The binder, an antibody Fv, covers a surface of a gammaproteobacterial glutaredoxin that runs from the N-terminus across several strands to the neighboring helices and loops. This surface mixes exposed hydrophobic side chains with acidic and polar ones.

Target sequence: MNEVVIFTTRWCPFCIRAKALLDRKAVVYQEVAVDGDAAMRQEMAEAAGATSVPQIWIGGQHIGGCDQLYGLERSGGLDPLLAC

Starting design: VH: QVQLQQSDAELVKPGASVKISCKASGYNATKYFIHWVKQKPEQGLEWIGYIYMFMGLKKYNEKFKGKATLTADKSSSTAYMQLNSLTSEDSAVYFCKMLTQKYWGQGTTLTVSS VL: DIVMTQSQKFMSTSLGNRVSVTCKASQNIGNKLAWFQQKPGQSPKTLIYSASRRLSGVPDRFTGSGSGTDFTLTINNVQSEDLAEYFCQQQYDEVLTFGGGTKLEIK

The two are predicted to dock like this:
């Protein structure tokens, strides 16, 4: 089973929505909250090539944000990636 | 599967430091969060923190800041936990683990004896 | 920190019986709960994550249930090898916390 990482802020609507999908999949994911943590947010931005939250990695593969996660779900690509 | 192998038991004097290793082997071993856990007899389990070698991320339980220092060597897929200024309260079994894996590291017993 | 409470420190049962180990969170943690088994002299191993998902190789007589604040690990048809201490852990917060443990004895 692949490790799932999500970077978030506390009141981010897209973060809540992305987590809701992951929760429906009943997967263990590591949430990294970046609220008030400029250094952690900078690390995320460098790794993602983007400054917005959420940012999601599965098995070290950068998925992107909420829209990309849901896009994977709709295409049937999310379940195989989580299982790897 | 990823497997975790920890360093051998340590017997040390108060005031010393010790560095416990946790070698991760297997496919994508550096892309898992390595969590550290302390278990004292009769006191249960305490989470110390994690290190994520892939991105160089660390998080500490506030209770262990200053006591524990987490590092890693990505090229050898090895996580380390250094414990400083040891006292008898640091005597425990220390585990490394991954949240998504069935098996934990085998544990490293630390005995701090005056 | 989120306090995880296992109100029963000890439980005793007979072979073949059904037992339930409970775990209560001090706040809503959704389904972000794991169960661990630690046999005497061994390191813990993970049985269940996300409240109800068994890891590969865990017997189906182990069942996790609950959400929110109240969680249960049920062991059906208890076997002699189930002699262990059982811990819950919340995986909801950045700071992970464990329950105090429940020792299962088989009489």
């Amino acid at each position: 089973m692949n490790e799932v990482v999500i970077f978030t802020t506390r009141w981010c609507p897209f973060c809540i929505r992305a987590k809701a999908l992951l929760d429906r999949k009943a997967v263990v994911y590591q949430e990294v909250a970046v609220d008030g943590d400029a250094a952690m947010r900078q690390e995320m931005a460098e790794a993602a090539g983007a400054t917005s939250v959420p940012q999601i990695w599965i098995g070290g593969q950068h998925i992107g944000g909420c829209d990309q996660l849901y896009g994977l779900e709709r295409s049937g690509g999310l379940d195989p990636l989580l299982a790897c | 599967q990823v497997q975790l192998q920890q360093s051998d038991a340590e017997l040390v004097k108060p005031g010393a430091s010790v560095k416990i290793s946790c070698k991760a082997s297997g496919y994508n071993a550096t892309k898992y969060f390595i969590h550290w856990v302390k278990q004292k007899p009769e006191q249960g389990l305490e989470w110390i923190g994690y290190i994520y070698m892939f991105m160089g991320l660390k998080k500490y339980n506030e209770k262990f800041k200053g006591k524990a220092t987490l590092t890693a060597d990505k090229s050898s897929s090895t996580a380390y936990m250094q414990l400083n200024s040891l006292t008898s309260e640091d005597s425990a079994v220390y585990f490394c683990k991954m949240l998504t894996q069935k098996y934990w590291g085998q544990g490293t017993t630390l005995t701090v004896s005056s | 920190d989120i306090v995880m409470t296992q109100s029963q420190k000890f439980m005793s049962t007979s072979l073949g019986n059904r037992v339930s180990v409970t775990c209560k969170a001090s706040q809503n943690i959704g389904n972000k709960l794991a169960w661990f088994q630690q046999k005497p002299g061994q390191s813990p191993k993970t049985l269940i994550y996300s409240a109800s998902r068994r890891l590969s190789g865990v017997p189906d007589r182990f069942t996790g249930s609950g959400s929110g604040t109240d969680f249960t690990l049920t062991i059906n048809n208890v076997q002699s090898e189930d002699l262990a201490e059982y811990f819950c852990q919340q995986q909801y917060d950045e700071v992970l916390t464990f329950g105090g443990g429940t020792k299962l004895e088989i009489k």

All structures and changes in binding described here come from computation, not measurement. Positions are numbered sequentially along each chain, not by an antibody numbering scheme. Each trial modifies the baseline, the best design so far, and its swaps are carried forward only if it becomes the new baseline.

## Trial 1

With heavy-chain K to R at position 31 and light-chain K to P at 32 and S to R at 50, predicted affinity falls sharply. No reliable pose emerges. Light-chain K32 makes a salt bridge to target D23 and a hydrogen bond to target Y29, neither of which proline can supply, although any of the swaps may contribute.

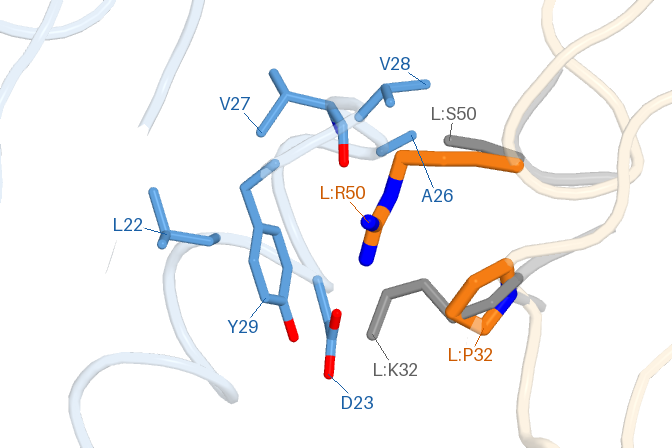
Light-chain S to R at 50 and K to P at 32, overlaid on the earlier pose near target D23, A26 and Y29, with old side chains gray, new ones orange and target residues blue. Here and below, any dashes link polar atoms that lie close in one sampled model; the text counts only contacts that most of the models share.

## Trial 2

Versus the baseline, a variant with heavy-chain Y to V at position 32 and light-chain R to N at 53 and Q to Y at 91 is predicted to bind better. Light-chain Y91 packs against target V28, which glutamine only grazed. Hydrogen bonds to the backbone of target M1, K25 and A26 disappear, so the added hydrophobic contact may outweigh them. This becomes the baseline.

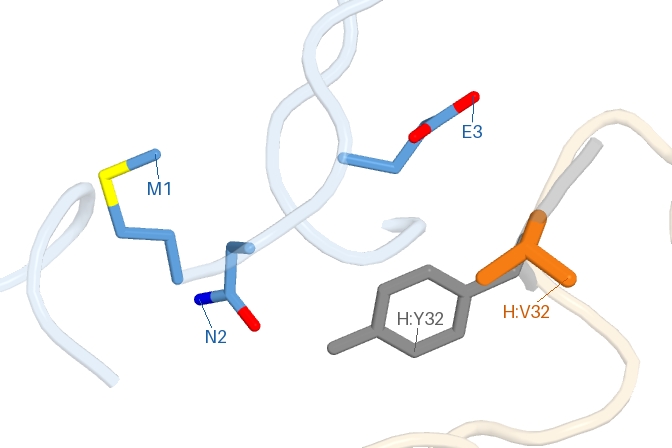
Heavy-chain Y to V at 32, beside target M1, N2 and E3.

## Trial 3

Swapping heavy-chain M to L at position 55 and L to V at 99, with light-chain S to M at 50, lowers predicted affinity. Heavy-chain L55 still meets target F7 and W57, and light-chain M50 rests against target A26. The shorter heavy-chain V99, however, loses its packing against target V28, a plausible cost.

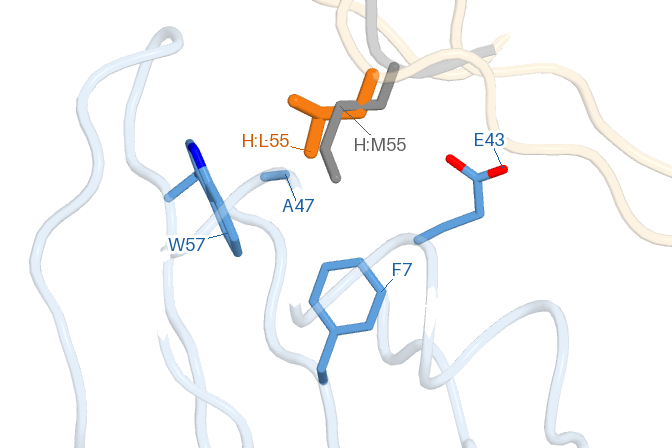
Heavy-chain M to L at 55, near target F7 and W57.

## Trial 4

With heavy-chain V to H at position 32 and F to Q at 54, modelled affinity drops. The histidine lies closer against target E3, and the glutamine replaces packing at target G60 with a hydrogen bond to its backbone. These polar contacts may not repay the loss of hydrophobic surface.

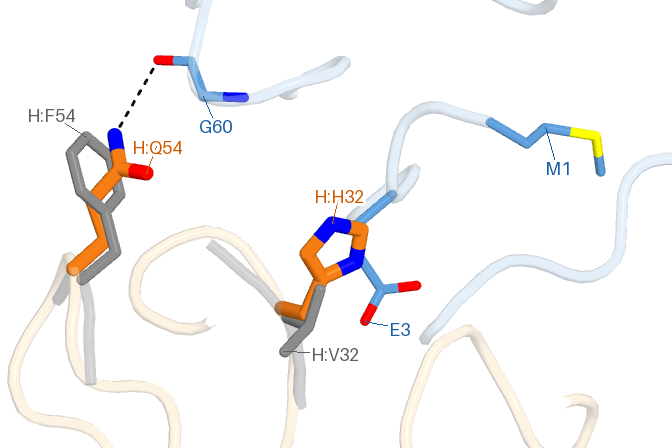
Heavy-chain V to H at 32 and F to Q at 54, with target E3 and G60.

## Trial 5

A variant with heavy-chain V to L at position 32, F to T at 33 and K to A at 102 is expected to bind worse than the baseline. Heavy-chain T33 adds a side-chain hydrogen bond to target E3 but gives up the ring's packing against target E3, V5, Q30 and V32. The other swapped positions have little or no target contact, making position 33 the likeliest cause.

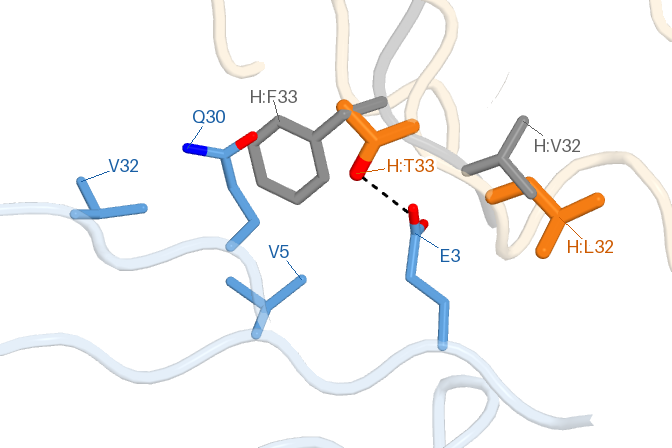
Heavy-chain F to T at 33 and V to L at 32, near target E3, V5 and Q30.

## Trial 6

Light-chain E to D at position 94, on its own, lowers predicted affinity. Glutamate lies against target V32 and A33 and hydrogen-bonds to the A33 backbone. Aspartate has the same charge but is one methylene shorter and only brushes this strand, so reach appears to matter.

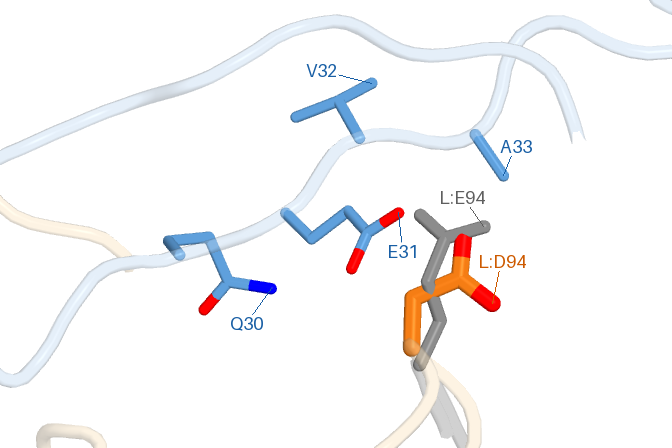
Light-chain E to D at 94, beside target Q30 through A33.

## Trial 7

With heavy-chain L to V at position 57 and light-chain V to P at 95, predicted affinity falls steeply. The variant has no dependable pose. Heavy-chain L57 sits against target F7, M40 and E43, while light-chain V95 makes no steady contact. Proline could distort the loop bearing light-chain E94, but this trial cannot separate the swaps.

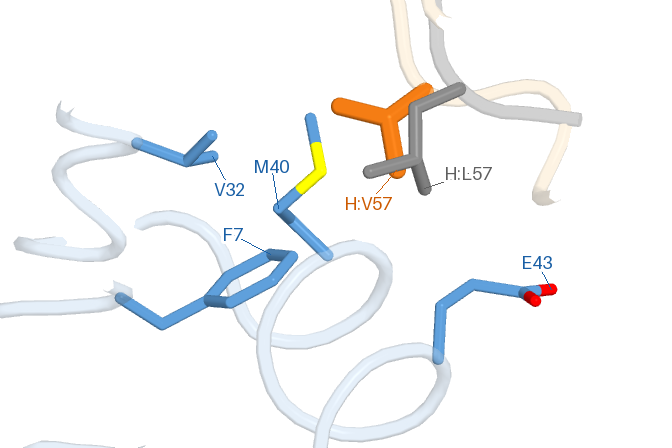
Heavy-chain L to V at 57, near target F7, M40 and E43.

## Trial 8

Versus the baseline, heavy-chain F to Y at position 33, Y to Q at 50 and F to Y at 54 are together predicted to bind far worse. The pose becomes uncertain. Heavy-chain F33 is already surrounded by target E3, V5, Q30 and V32, so an added hydroxyl may not fit, though the other swaps could equally be responsible.

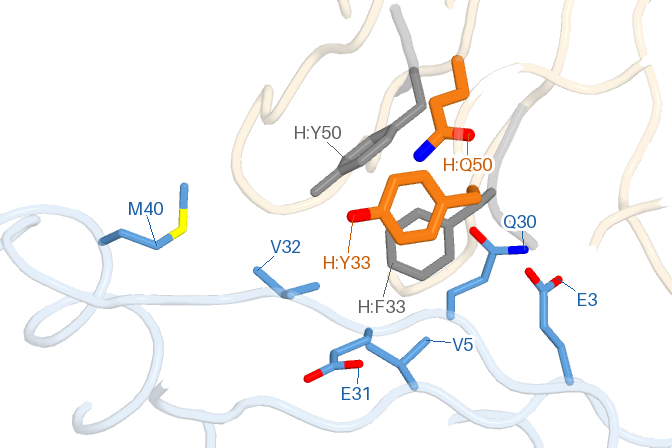
Heavy-chain F to Y at 33 and Y to Q at 50, near target V5, Q30 and V32.

## Trial 9

Swapping heavy-chain K to G at position 31 and F to V at 33 raises predicted affinity. Both residues make fewer contacts, though the valine still meets target Q30. Elsewhere, heavy-chain Y50, F54 and K59 gain packing against target Q30, W57 and M40, respectively. Removing bulk from CDR-H1 may let CDR-H2 settle closer. This becomes the baseline.

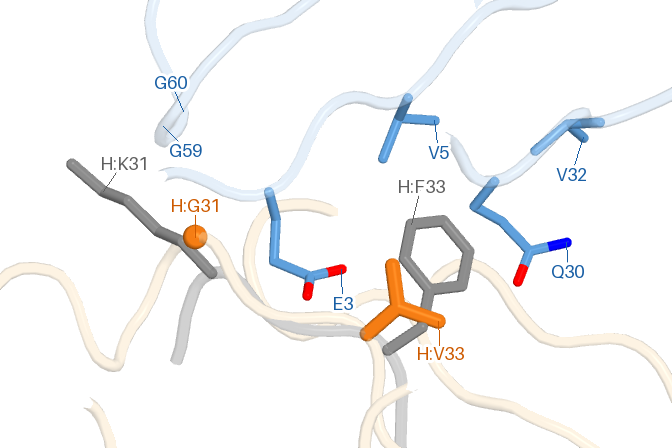
Heavy-chain F to V at 33 and K to G at 31, near target E3, Q30 and G60.

## Trial 10

With heavy-chain F to L at position 54 alone, computed affinity rises. Phenylalanine contacts target W57, whereas leucine packs against both W57 and G60. A smaller, branched hydrophobic group apparently fits better between the tryptophan and the glycine loop. This becomes the baseline.

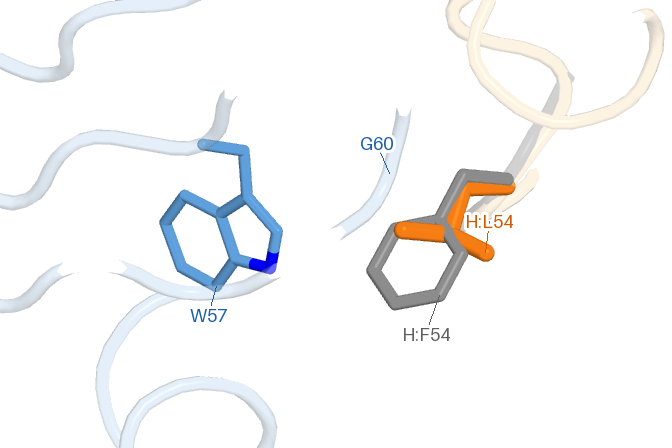
Heavy-chain F to L at 54, with target W57 and G60.

## Trial 11

A variant with heavy-chain Y to F at position 27, G to K at 31 and L to F at 99 is predicted to bind far worse. The lysine gains packing at target G59 and G60, and heavy-chain F99 reaches target Y29. However, heavy-chain F27 loses target C84, and heavy-chain N28 loses its hydrogen bond to target N2 and its packing at G59. The added bulk may displace the start of CDR-H1.

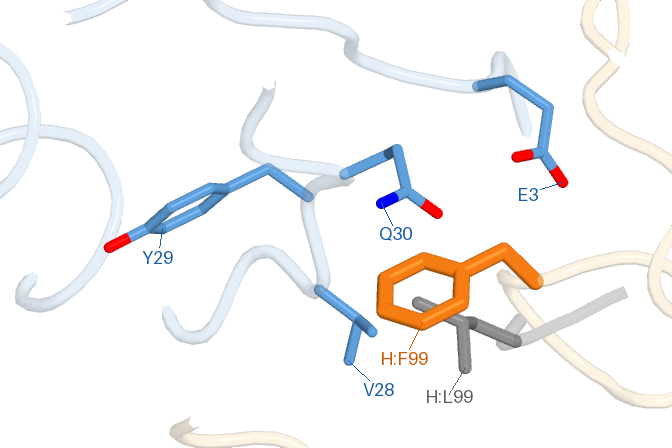
Heavy-chain L to F at 99, near target V28 and Y29.

## Trial 12

Heavy-chain V to A at position 33, Y to M at 50 and L to F at 54 together lower predicted affinity sharply. The alanine no longer packs against target E3 or Q30, and heavy-chain H35 loses its hydrogen bond to Q30. Position 33 may now be too small, and the variant also undoes the favorable swap of trial 10.

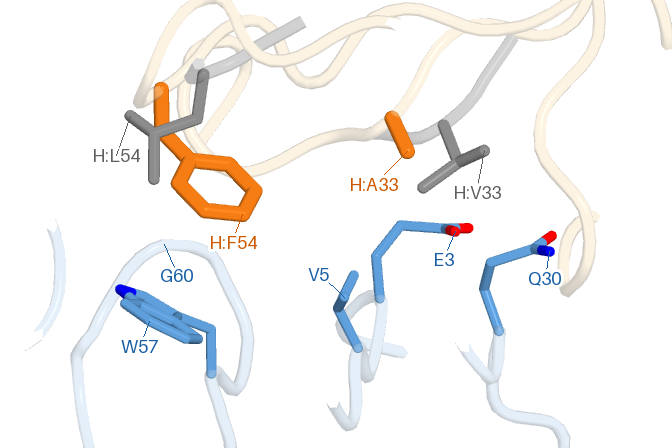
Heavy-chain L to F at 54 and V to A at 33, near target E3, Q30 and W57.

## Trial 13

With heavy-chain L to V at position 57 and T to N at 100, plus light-chain N to K at 31, predicted affinity rises. Heavy-chain V57 keeps target F7 and M40 and adds E43. Heavy-chain N100 trades a hydrogen bond to target E3 for bonds to the backbone of M1 and N2, while light-chain K31 has no steady contact. No single swap can take the credit, but valine's fit here casts suspicion on the proline in trial 7. This becomes the baseline.

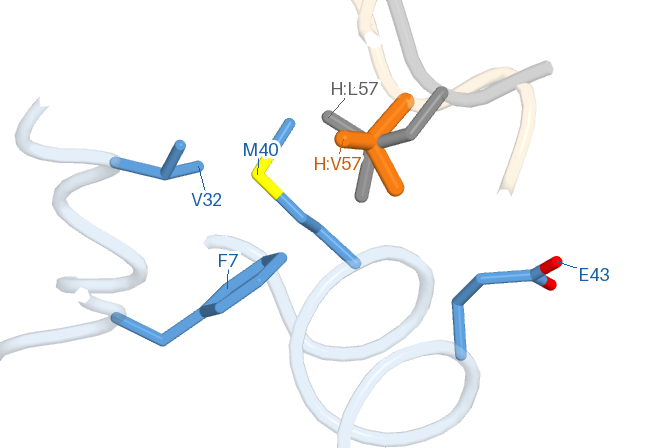
Heavy-chain L to V at 57, with target F7, M40 and E43.

## Trial 14

Versus the baseline, a variant with heavy-chain Y to F at position 27 and G to P at 31, plus light-chain Y to D at 91, is expected to bind far worse. No trustworthy pose is found. Proline restricts the CDR-H1 backbone, and aspartate would put a charge against hydrophobic target V28. Either could be costly, as could disturbing heavy-chain Y27 beside target C84.

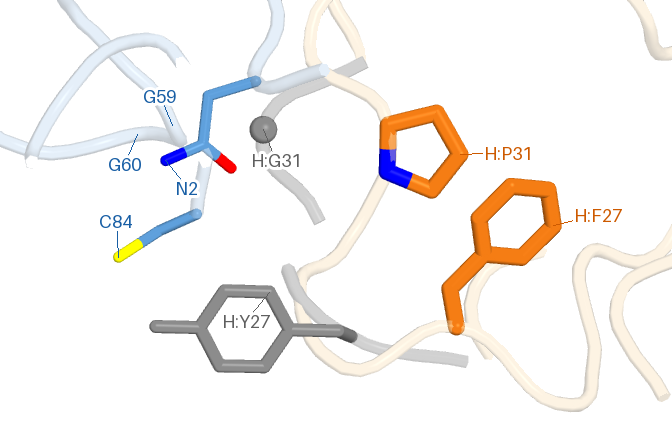
Heavy-chain Y to F at 27 and G to P at 31, overlaid on the earlier pose near target G59, G60 and C84.

## Trial 15

Swapping heavy-chain Y to R at position 52 and K to R at 58, with light-chain Y to F at 91, greatly lowers predicted affinity. The latter two positions keep their contacts. Heavy-chain R52 retains target V5 but exchanges F7 for W57, placing a charge on a hydrophobic patch that probably suits a ring better.

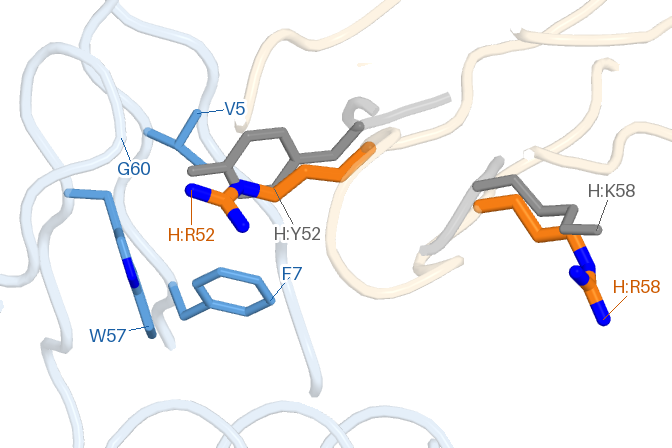
Heavy-chain Y to R at 52 and K to R at 58, near target V5, F7 and W57.

## Trial 16

With heavy-chain N to V at position 28 and Y to S at 52, modelled affinity falls sharply. Neither new residue holds a steady contact. Valine cannot replace the asparagine's hydrogen bonds to target N2 and the G59 backbone, and serine is too small to cover target V5 and F7.

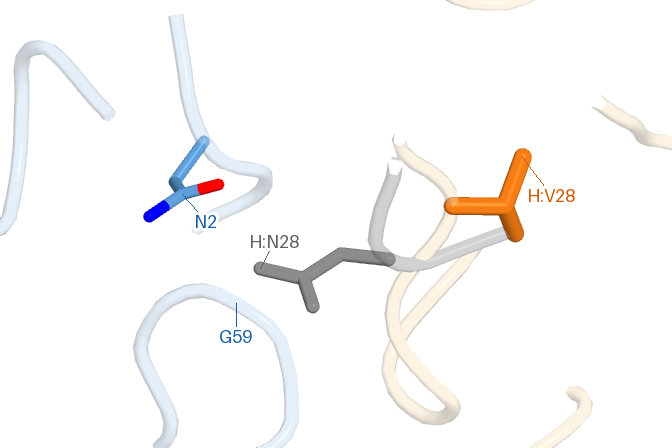
Heavy-chain N to V at 28, beside target N2 and G59.

## Trial 17

A variant with heavy-chain V to M at position 33 and Y to V at 52, plus light-chain Y to G at 49, is predicted to bind worse. Heavy-chain V52 loses target V5 and F7, and light-chain G49 gives up packing against target M1 and V28. The methionine reaches target V5, perhaps partly compensating, but loses the backbone hydrogen bond to target E3.

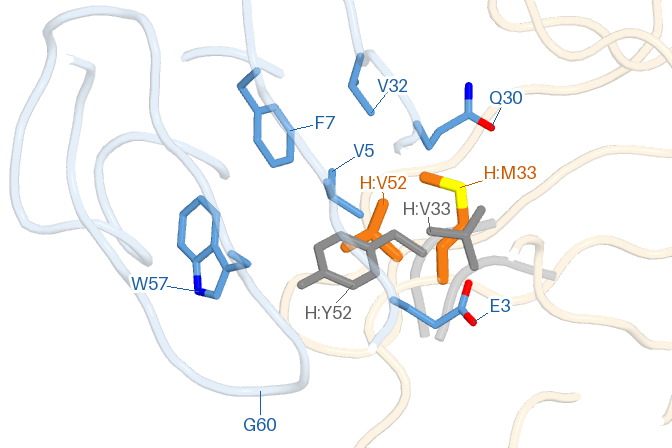
Heavy-chain V to M at 33 and Y to V at 52, near target V5, F7 and Q30.

## Trial 18

Heavy-chain G to K at position 31 and V to F at 33, with light-chain Y to Q at 91, greatly lower predicted affinity. No convincing pose remains. All three restore starting residues, returning bulk to CDR-H1 and removing the ring against target V28. The result agrees with trials 2 and 9 without isolating any swap.

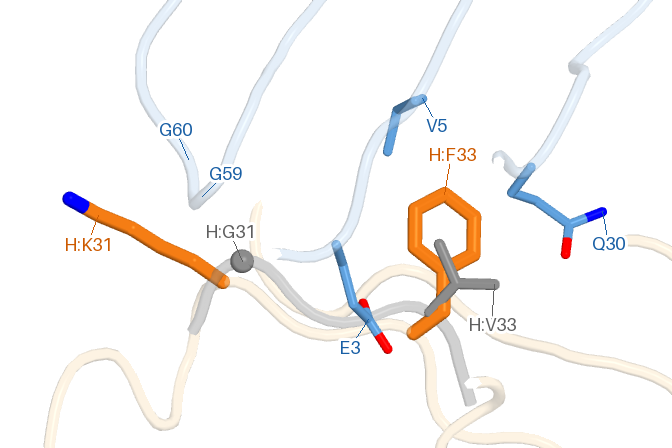
Heavy-chain V to F at 33 and G to K at 31, near target E3, Q30 and G60.

## What the target favors

The best design comes from trial 13 and also carries the swaps of trials 2, 9 and 10. It is predicted to bind far better than the start, with a confidently modelled interface.

Final design: VH: QVQLQQSDAELVKPGASVKISCKASGYNATGVVIHWVKQKPEQGLEWIGYIYMLMGVKKYNEKFKGKATLTADKSSSTAYMQLNSLTSEDSAVYFCKMLNQKYWGQGTTLTVSS VL: DIVMTQSQKFMSTSLGNRVSVTCKASQNIGKKLAWFQQKPGQSPKTLIYSASNRLSGVPDRFTGSGSGTDFTLTINNVQSEDLAEYFCQQYYDEVLTFGGGTKLEIK

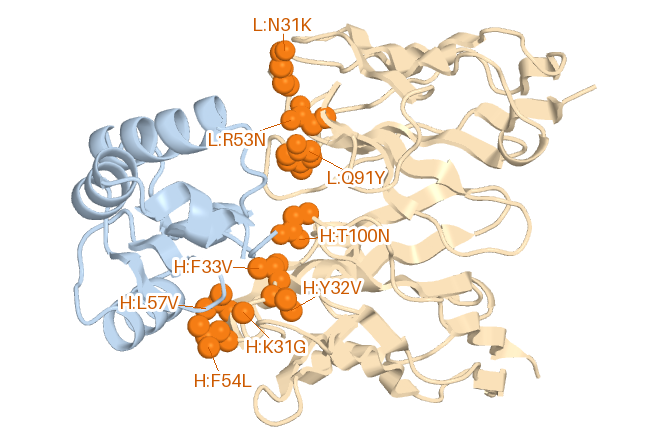
The final complex, with the target pale blue, the binder pale orange and side chains that differ from the start as orange spheres.

The predictions favor hydrophobic cover over target V5, F7, M40, W57 and G60, supplied by heavy-chain Y52, L54, M55 and V57. Target V28 anchors a second cluster, made of heavy-chain L99 and light-chain Y49 and Y91. In CDR-H1, the favored pairing is glycine at heavy-chain position 31 with a compact valine at 33.

Around these patches, the models favor polar side chains that reach specific partners: heavy-chain N28 to target N2 and G59, heavy-chain H35 to target Q30, heavy-chain N100 to the target's N-terminal backbone, light-chain K32 to target D23, and light-chain E94 to target A33.

The predictions argue against replacing heavy-chain Y52 with a small or charged residue, shortening light-chain E94, crowding CDR-H1 or introducing proline into the contacting loops. Only the preferences for leucine over phenylalanine at heavy-chain 54 and glutamate over aspartate at light-chain 94 rest on single swaps. The others are inferred from combined swaps and modelled contacts.